# Minibinder design against a cupin type-2 domain-containing protein

Target sequence: MGTMKSSTLQVKHSNEPDESRPFTAHGHADIHKIGQGAVMRAVFEPGWRWSVDVAPIAGTKSCQAPHLGYVISGKMIVRMDDGSEQQLGPGDFFHIAPGHDGWVIGDEPCVMVDFAGYEDYAKRRTPAVSSERTREAVPREKH

Starting minibinder: MSEEERELERLKRQARRLYREIKRLEREGDDERTKERIERLKEQLIRVYRKMRKYYKKNGYYYYFFLF

The two are predicted to dock like this:
């Protein structure tokens, strides 16, 4: 009937990230490998703004990554390219489409988790996907 | 570990070293010489992160890079 699956329970504390990457200023991002994918927990300190701190690295005027996450503490404004804005605060779940800026408001860090990259990470990191990836990684067509 | 993964790990170590030095200098004060040194280190860190971004785009991590 059902599939007998290797049911792997994995629990990881946020203070033991697999990678911790400081921003050029105003905080850091922690990457947690969990299951077959990864999630991010980031601390954005007062003064952080994507269009100032990240744009020079990314090479775009606004963030083109989607986000799906949750705010643990602190506050941030997200402004979409069409001009709409909304404040995020503790307890908010968020989905943010590509094409936005964001900045911390107030005197406290904004701490949030982001799950948007989990599926893409899992596809690229699994052993089976890695084998398929090798064959697929020789694309001769458009992309 | 692949050659690309080894290079990415090297870049991560370089970034951490640059960041630690920036934080050390920030604790020492904000005189003009220290500010100039910090600015040069930040420029180096940006260049390291640009190199890392190329690896992340190739390997599917780029969603998490753009919050960073």
């Amino acid at each position: 009937m059902g599939t007998m699956k290797s049911s792997t329970l994995q629990v990881k504390h946020s203070n033991e990230p697999d990678e911790s990457r400081p921003f050029t200023a105003h905080g850091h991002a922690d990457i947690h490998k969990i299951g077959q994918g990864a999630v991010m927990r980031a601390v954005f300190e007062p003064g952080w703004r994507w269009s100032v701190d990240v744009a020079p690295i990314a090479g775009t005027k606004s963030c083109q990554a989607p986000h799906l996450g949750y705010v643990i503490s602190g506050k941030m404004i997200v402004r979409m390219d069409d001009g709409s804005e909304q404040q995020l605060g503790p307890g908010d779940f968020f989905h943010i489409a590509p094409g936005h800026d964001g900045w911390v408001i107030g005197d406290e860090p904004c701490v949030m988790v982001d799950f948007a990259g989990y599926e893409d990470y899992a596809k690229r990191r699994t052993p089976a996907v890695s084998s398929e990836r090798t064959r697929e990684a020789v694309p001769r067509e458009k992309h | 570990m692949s050659e690309e993964e080894r290079e990415l790990e090297r870049l991560k170590r370089q970034a951490r070293r640059l960041y630690r030095e920036i934080k050390r200098l920030e604790r020492e004060g904000d005189d003009e010489r220290t500010k100039e040194r910090i600015e040069r280190l930040k420029e180096q860190l940006i260049r390291v992160y640009r190199k890392m971004r190329k690896y992340y785009k190739k390997n599917g991590y780029y969603y998490y890079f753009f919050l960073f």

All structures and outcomes here are computed, so every verdict reflects a predicted interface rather than a measured affinity.

## The helices and the target's Ile57

With p.Arg50Tyr, computed binding goes down. Binder Arg50 lies against the target's Ile57 and hydrogen-bonds to the backbone of its Pro56. Tyrosine keeps only the packing, and the pose shifts. The long, flexible arginine probably reaches a backbone oxygen that the rigid ring cannot.

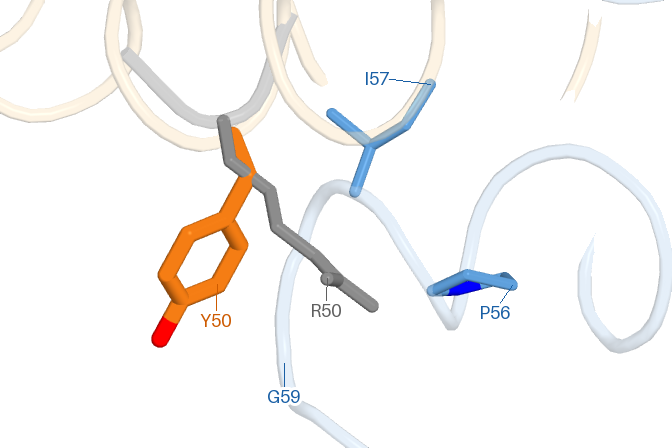
Binder p.Arg50Tyr beside target Pro56, Ile57 and Gly59, with the old side chain gray, the new one orange and target residues blue. In every panel, a dashed line is a polar contact in that particular model; a bond that most other predictions lack is treated as absent in the text.

Combining p.Glu5Asp and p.Lys42Pro gives a variant that comes out behind in the prediction. Binder position 5 has no steady target contact either way, and Lys42 only grazes the target's Thr24 and Ala25. Contacts explain little, but proline may disturb the second helix.

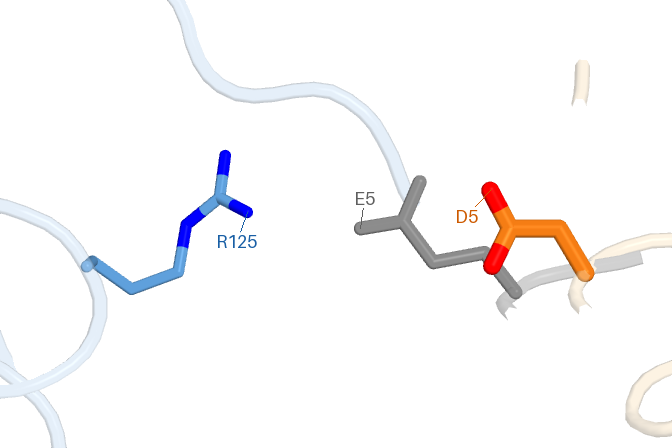
Binder p.Glu5Asp with target Arg125.

The pair p.Tyr49Asn and p.Tyr56Trp lowers computed binding. From the second helix, binder Tyr49 packs against target Arg21, Thr24 and Ile57 and hydrogen-bonds to the Pro22 backbone, while binder Tyr56 bonds to target Glu19 and rests on Arg21. In a shifted pose, both replacements contact only Ile57, suggesting that losing the hold on the target's strand is costly.

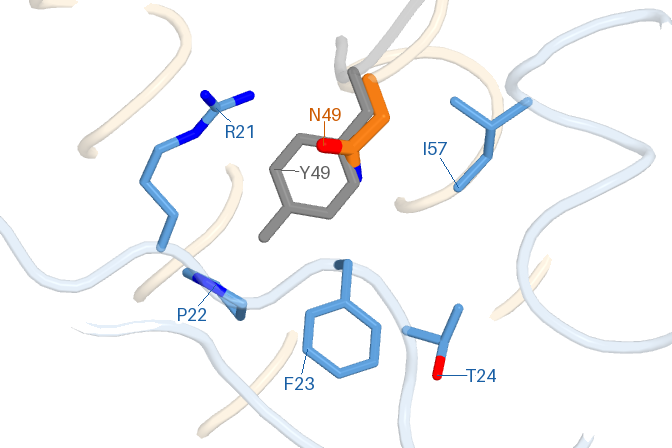
Binder p.Tyr49Asn with target Arg21, Pro22, Phe23, Thr24 and Ile57.

## The second helix and the tail

After p.Lys58Pro and p.Tyr61Lys, the design falls behind in the prediction. Binder Tyr61, in the C-terminal tail, packs with and hydrogen-bonds to target Tyr121; lysine does neither. Proline removes a faint contact with target Arg124 and may distort the helix end. The pose moves, and binder Tyr56 loses its bond to target Glu19.

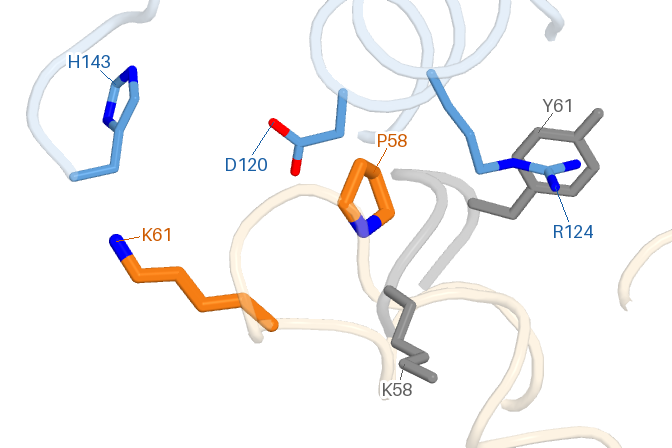
Binder p.Lys58Pro and p.Tyr61Lys near target Asp120, Arg124 and His143, with the old binder overlaid on the new pose.

Computed binding drops sharply with p.Met52Ile, p.Arg53Lys and p.Phe65His. Binder Met52 had rested on target Arg21, Arg53 on Ile57 and Ala58, and Phe65 on Ile57. The variant cannot be placed reliably, so the cause is unresolved, though histidine may be a poorer partner for the nonpolar Ile57.

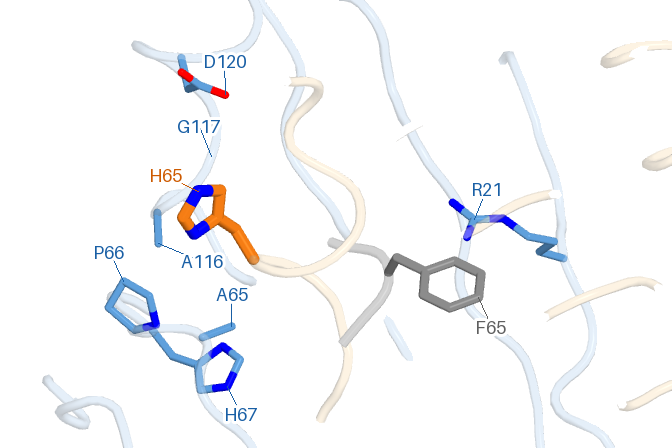
Binder p.Phe65His, overlaid on the earlier pose, near target Arg21, Ala65, Pro66 and His67.

Together, p.Ile46Asp, p.Arg50Trp and p.Arg53Phe put the design far behind in the prediction, with no dependable pose. All three original side chains contact target Ile57, and binder Ile46 also covers Thr24 and Pro56. A charge on this largely nonpolar patch is a plausible liability, as is removing binder Arg50's hydrogen bond.

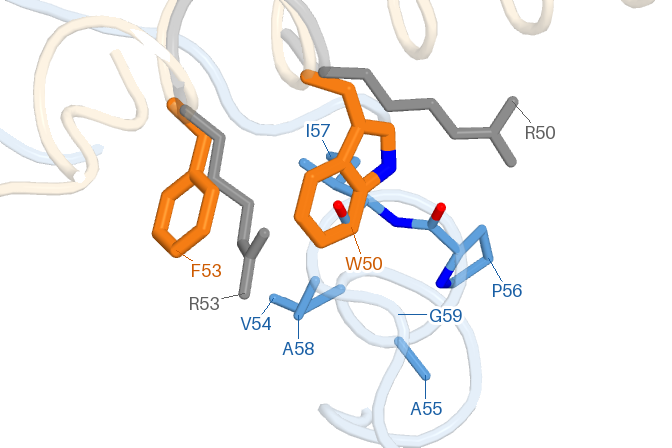
Binder p.Arg50Trp and p.Arg53Phe, overlaid on the earlier pose, near target Pro56, Ile57 and Ala58.

## Around the target's Pro22, Thr24 and Ile57

With p.Arg16Val and p.Ile22Lys, computed binding goes up, and this variant becomes the working design. Neither original residue, both on the first helix, contacts the target steadily. Binder Val16 now brushes target Ser20 and Pro22, and Lys22 hydrogen-bonds to the target's Thr24 backbone. These gains seem to outweigh what the shifted pose loses: binder Ile46's packing on Thr24 and Tyr56's bond to target Glu19.

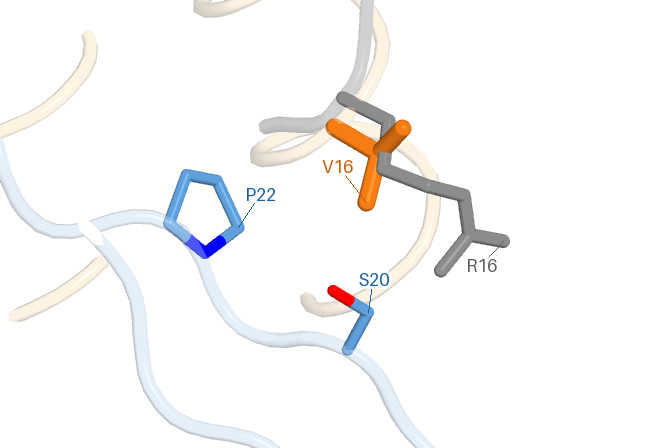
Binder p.Arg16Val with target Ser20 and Pro22.

A variant carrying p.Arg50Tyr, p.Tyr61Met and p.Phe65Leu comes out behind the working design in the prediction. Binder position 61 trades target Asp120 for Ile31 and Tyr121, and Leu65 adds only glancing contacts. Tyr50 again lacks the bond to the target's Pro56 backbone, making it a likely contributor.

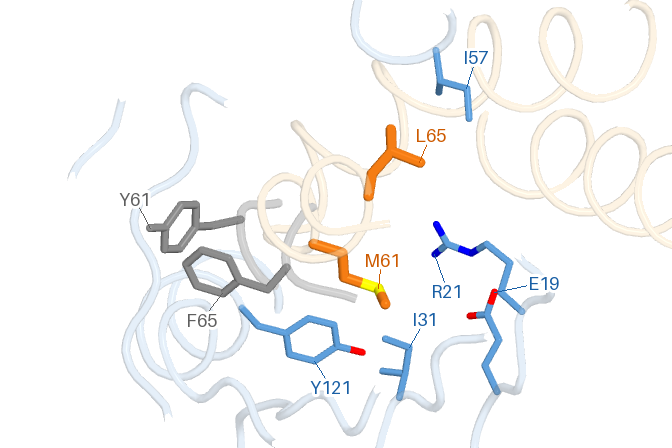
Binder p.Tyr61Met and p.Phe65Leu near target Arg21, Ile31, Ile57 and Tyr121, with the old binder overlaid on the new pose.

On its own, p.Leu45His raises computed binding and joins the working design. On the second helix, leucine packs only against target Thr24, whereas histidine covers Pro22 too. Binder Ile46 regains Thr24, although Arg53 leaves target Ile57. A flat, polar ring seems to suit this mix of proline ring and exposed backbone.

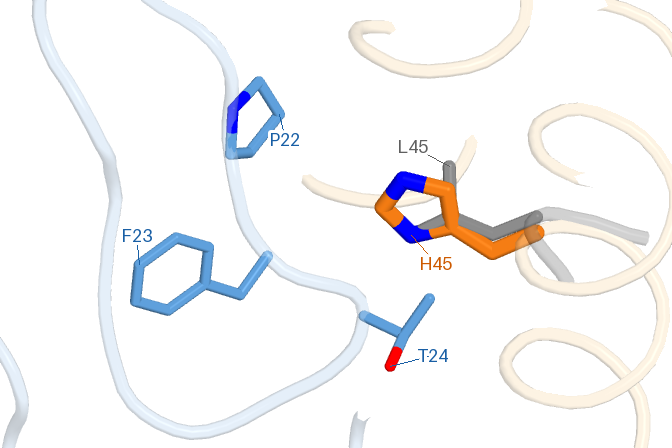
Binder p.Leu45His with target Pro22, Phe23 and Thr24.

The changes p.Ile46Val, p.Tyr64Arg and p.Phe68Lys send computed binding steeply down, leaving the pose uncertain. Valine shortens the binder side chain spanning target Thr24, Pro56 and Ile57, and arginine replaces a ring lying on target Asp120. Lysine may be especially ill-suited to binder Phe68's mostly nonpolar site against target Met40, Phe44 and His67.

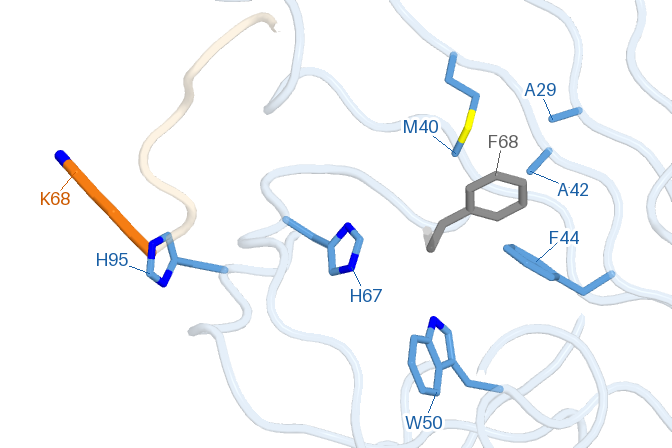
Binder p.Phe68Lys, overlaid on the earlier pose, near target Met40, Phe44, Trp50 and His67.

With p.Lys12His, p.Tyr49Trp and p.Tyr62Ile, the variant lands far behind in the prediction and has no trustworthy placement. Binder Lys12 had formed a salt bridge with target Glu19, which a mostly neutral histidine is unlikely to preserve. Tryptophan lacks the hydroxyl that probably links binder Tyr49 to the target's Pro22 backbone, and isoleucine replaces a ring resting on target Tyr121.

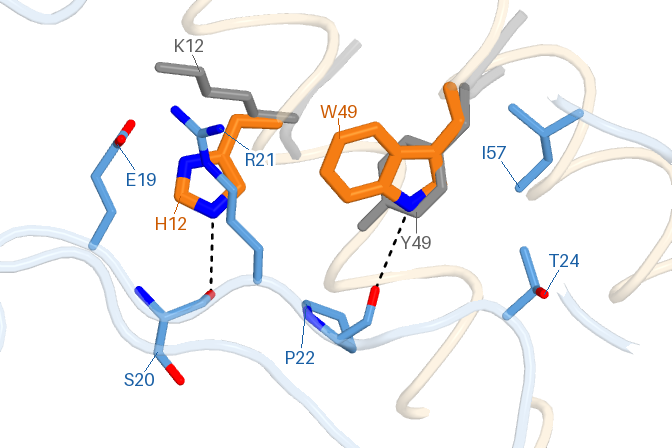
Binder p.Lys12His and p.Tyr49Trp with target Glu19, Arg21, Pro22, Thr24 and Ile57.

## The tail beside the target's Asp120, and the helix contacts

Introducing p.Tyr19Glu, p.Arg53Asn and p.Tyr64Lys brings computed binding down a long way. Binder Glu19 still meets target Pro22, Asn53 gives up target Ala58 and only skims Ile57, and Lys64 packs against target Gly117 and Asp120 without a salt bridge. These modest differences do not account for so large a drop.

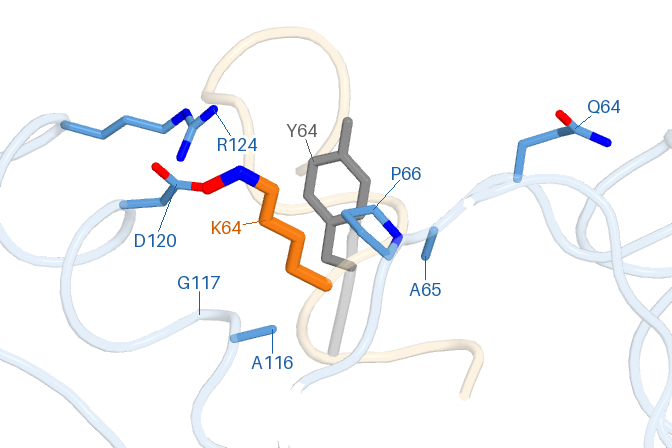
Binder p.Tyr64Lys with target Ala116, Gly117, Asp120 and Arg124.

The prediction places p.Ile46Gln with p.Asn59Gln and p.Phe66Leu behind the working design. Both glutamines keep their predecessors' contacts, while binder Leu66 gains packing on target Ala65 and a backbone bond to Trp50. As the pose shifts, binder Arg53 loses target Ala58 and Phe68 loses Phe44. Those losses, or a polar residue at position 46, may outweigh the gains.

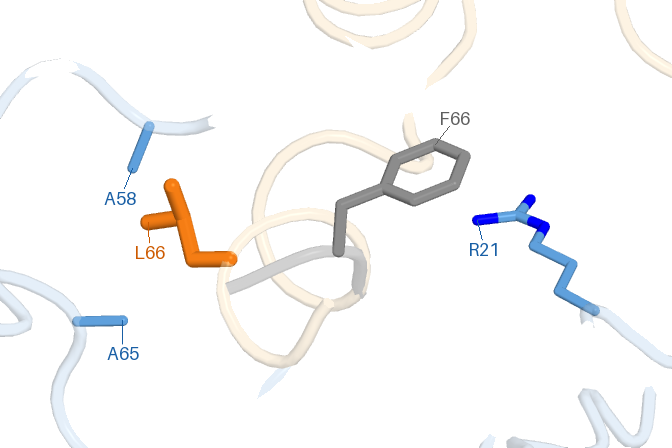
Binder p.Phe66Leu with target Arg21, Ala58 and Ala65.

The tail changes p.Tyr62Asp, p.Tyr64Phe and p.Leu67Phe come out ahead in the prediction and enter the working design. Binder Asp62 exchanges packing on target Tyr121 for a backbone bond to Asp120, despite their like charges. Binder Phe64 leaves Asp120, and Phe67 forms a backbone bond to target Trp50. In the new pose, binder Tyr63 settles onto target Gly117 and Asp120, and Val16 onto Pro22. The benefit may lie in reseating the tail rather than in any one side chain.

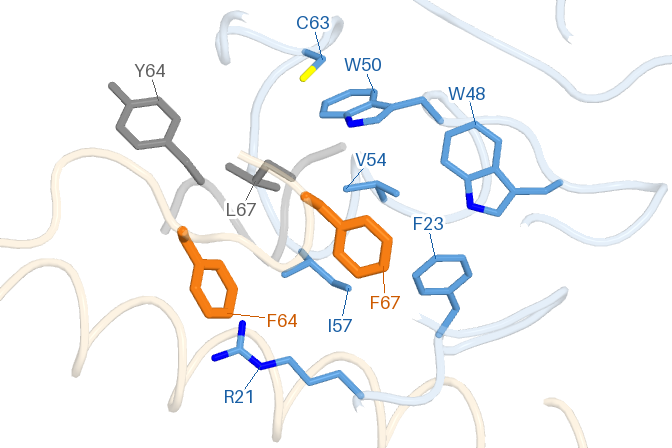
Binder p.Tyr64Phe and p.Leu67Phe with target Arg21, Phe23, Trp50 and Val54.

Computed binding falls heavily with p.Lys12Leu, p.Tyr49Leu and p.Phe65Arg. Binder Leu12 still touches target Glu19 but cannot form the salt bridge. Leu49 retains only target Ile57, losing Pro22 and Thr24, and Arg65 abandons the nonpolar Ile31 and Met40 that phenylalanine now covers. The pose shifts, and any of these losses could contribute.

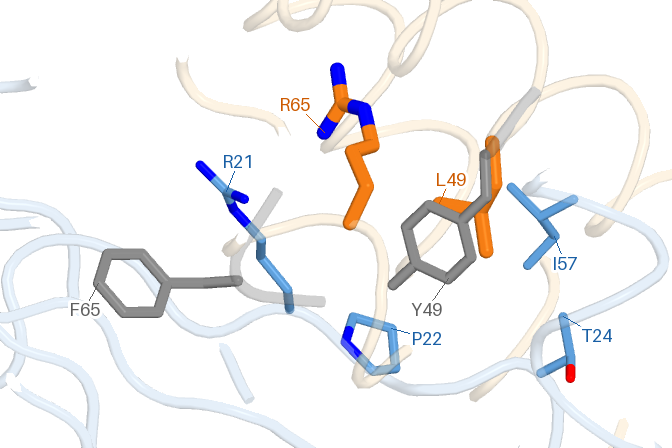
Binder p.Tyr49Leu and p.Phe65Arg near target Arg21, Pro22, Thr24 and Ile57, with the old binder overlaid on the new pose.

The variant with p.Asn59Tyr, p.Asp62Tyr and p.Tyr63Leu trails in the prediction. Binder positions 59 and 62 lose their backbone bonds to target Arg124 and Asp120, respectively. Binder Tyr63 had packed against target Ala65, Ala116, Gly117 and Asp120, with hydrogen bonds to Asp114 and Asp120. Leucine only grazes this site, suggesting a loosened tail.

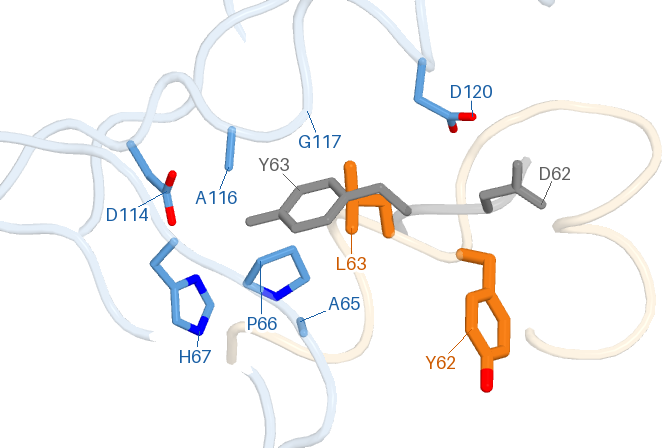
Binder p.Asp62Tyr and p.Tyr63Leu with target Ala65, Asp114, Ala116, Gly117 and Asp120.

With p.Lys23Arg, p.Met52Lys and p.Tyr63Phe, computed binding goes far down. Binder Arg23 and Lys52 gain salt bridges to target Glu45 and Glu19, respectively, but Lys52 also approaches the positive target Arg21. Phe63 makes only light contact and has no hydroxyl to offer target Asp114. That missing bond and the charge repulsion are plausible causes, though neither is isolated.

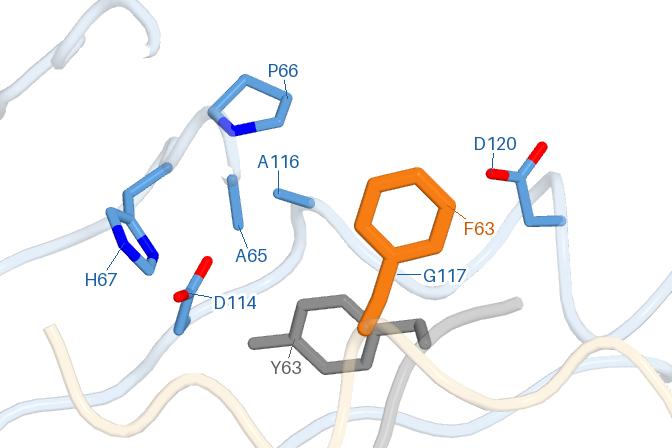
Binder p.Tyr63Phe with target Ala65, Pro66, Asp114, Gly117 and Asp120.

## The whole interface

The best design carries p.Arg16Val, p.Ile22Lys, p.Leu45His, p.Tyr62Asp, p.Tyr64Phe and p.Leu67Phe. It comes out far ahead of the start in the prediction, with a confidently modelled interface.

Final sequence: MSEEERELERLKRQAVRLYREKKRLEREGDDERTKERIERLKEQHIRVYRKMRKYYKKNGYDYFFFFF

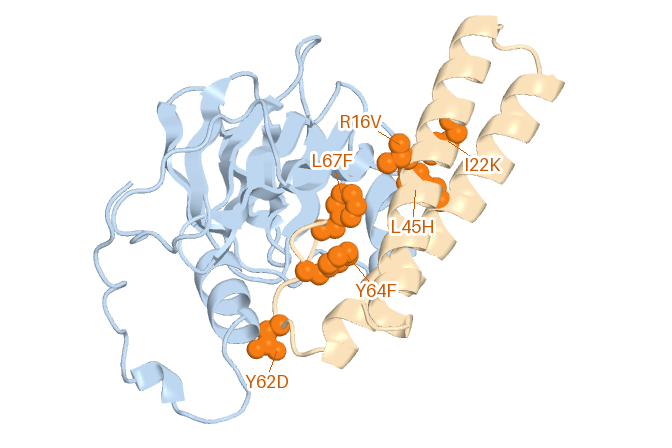
The final complex, with the target pale blue, the binder pale orange and side chains that differ from the start as orange spheres.

Along the target's Glu19 to Thr24, the predictions favor a positive charge at binder position 12, compact packing at 16, and side chains that can hydrogen-bond to exposed backbone: Lys22, His45 and Tyr49. Around target Pro56 and Ile57, they favor nonpolar Ile46 beside Arg50, which both packs and donates a hydrogen bond.

In the binder's tail, they favor Tyr63 reaching target Asp114, Phe65 covering target Ile31 and Met40, and backbone bonds to target Trp50, Asp120 and Arg124.

The predictions argue against proline in the binder's second helix, tyrosine or tryptophan at 50, positive charges at 52, 64, 65 or 68, and replacing Tyr49 or Tyr63. Only the preferences for His45 over leucine and Arg50 over tyrosine come from single changes; the rest are inferred from combinations.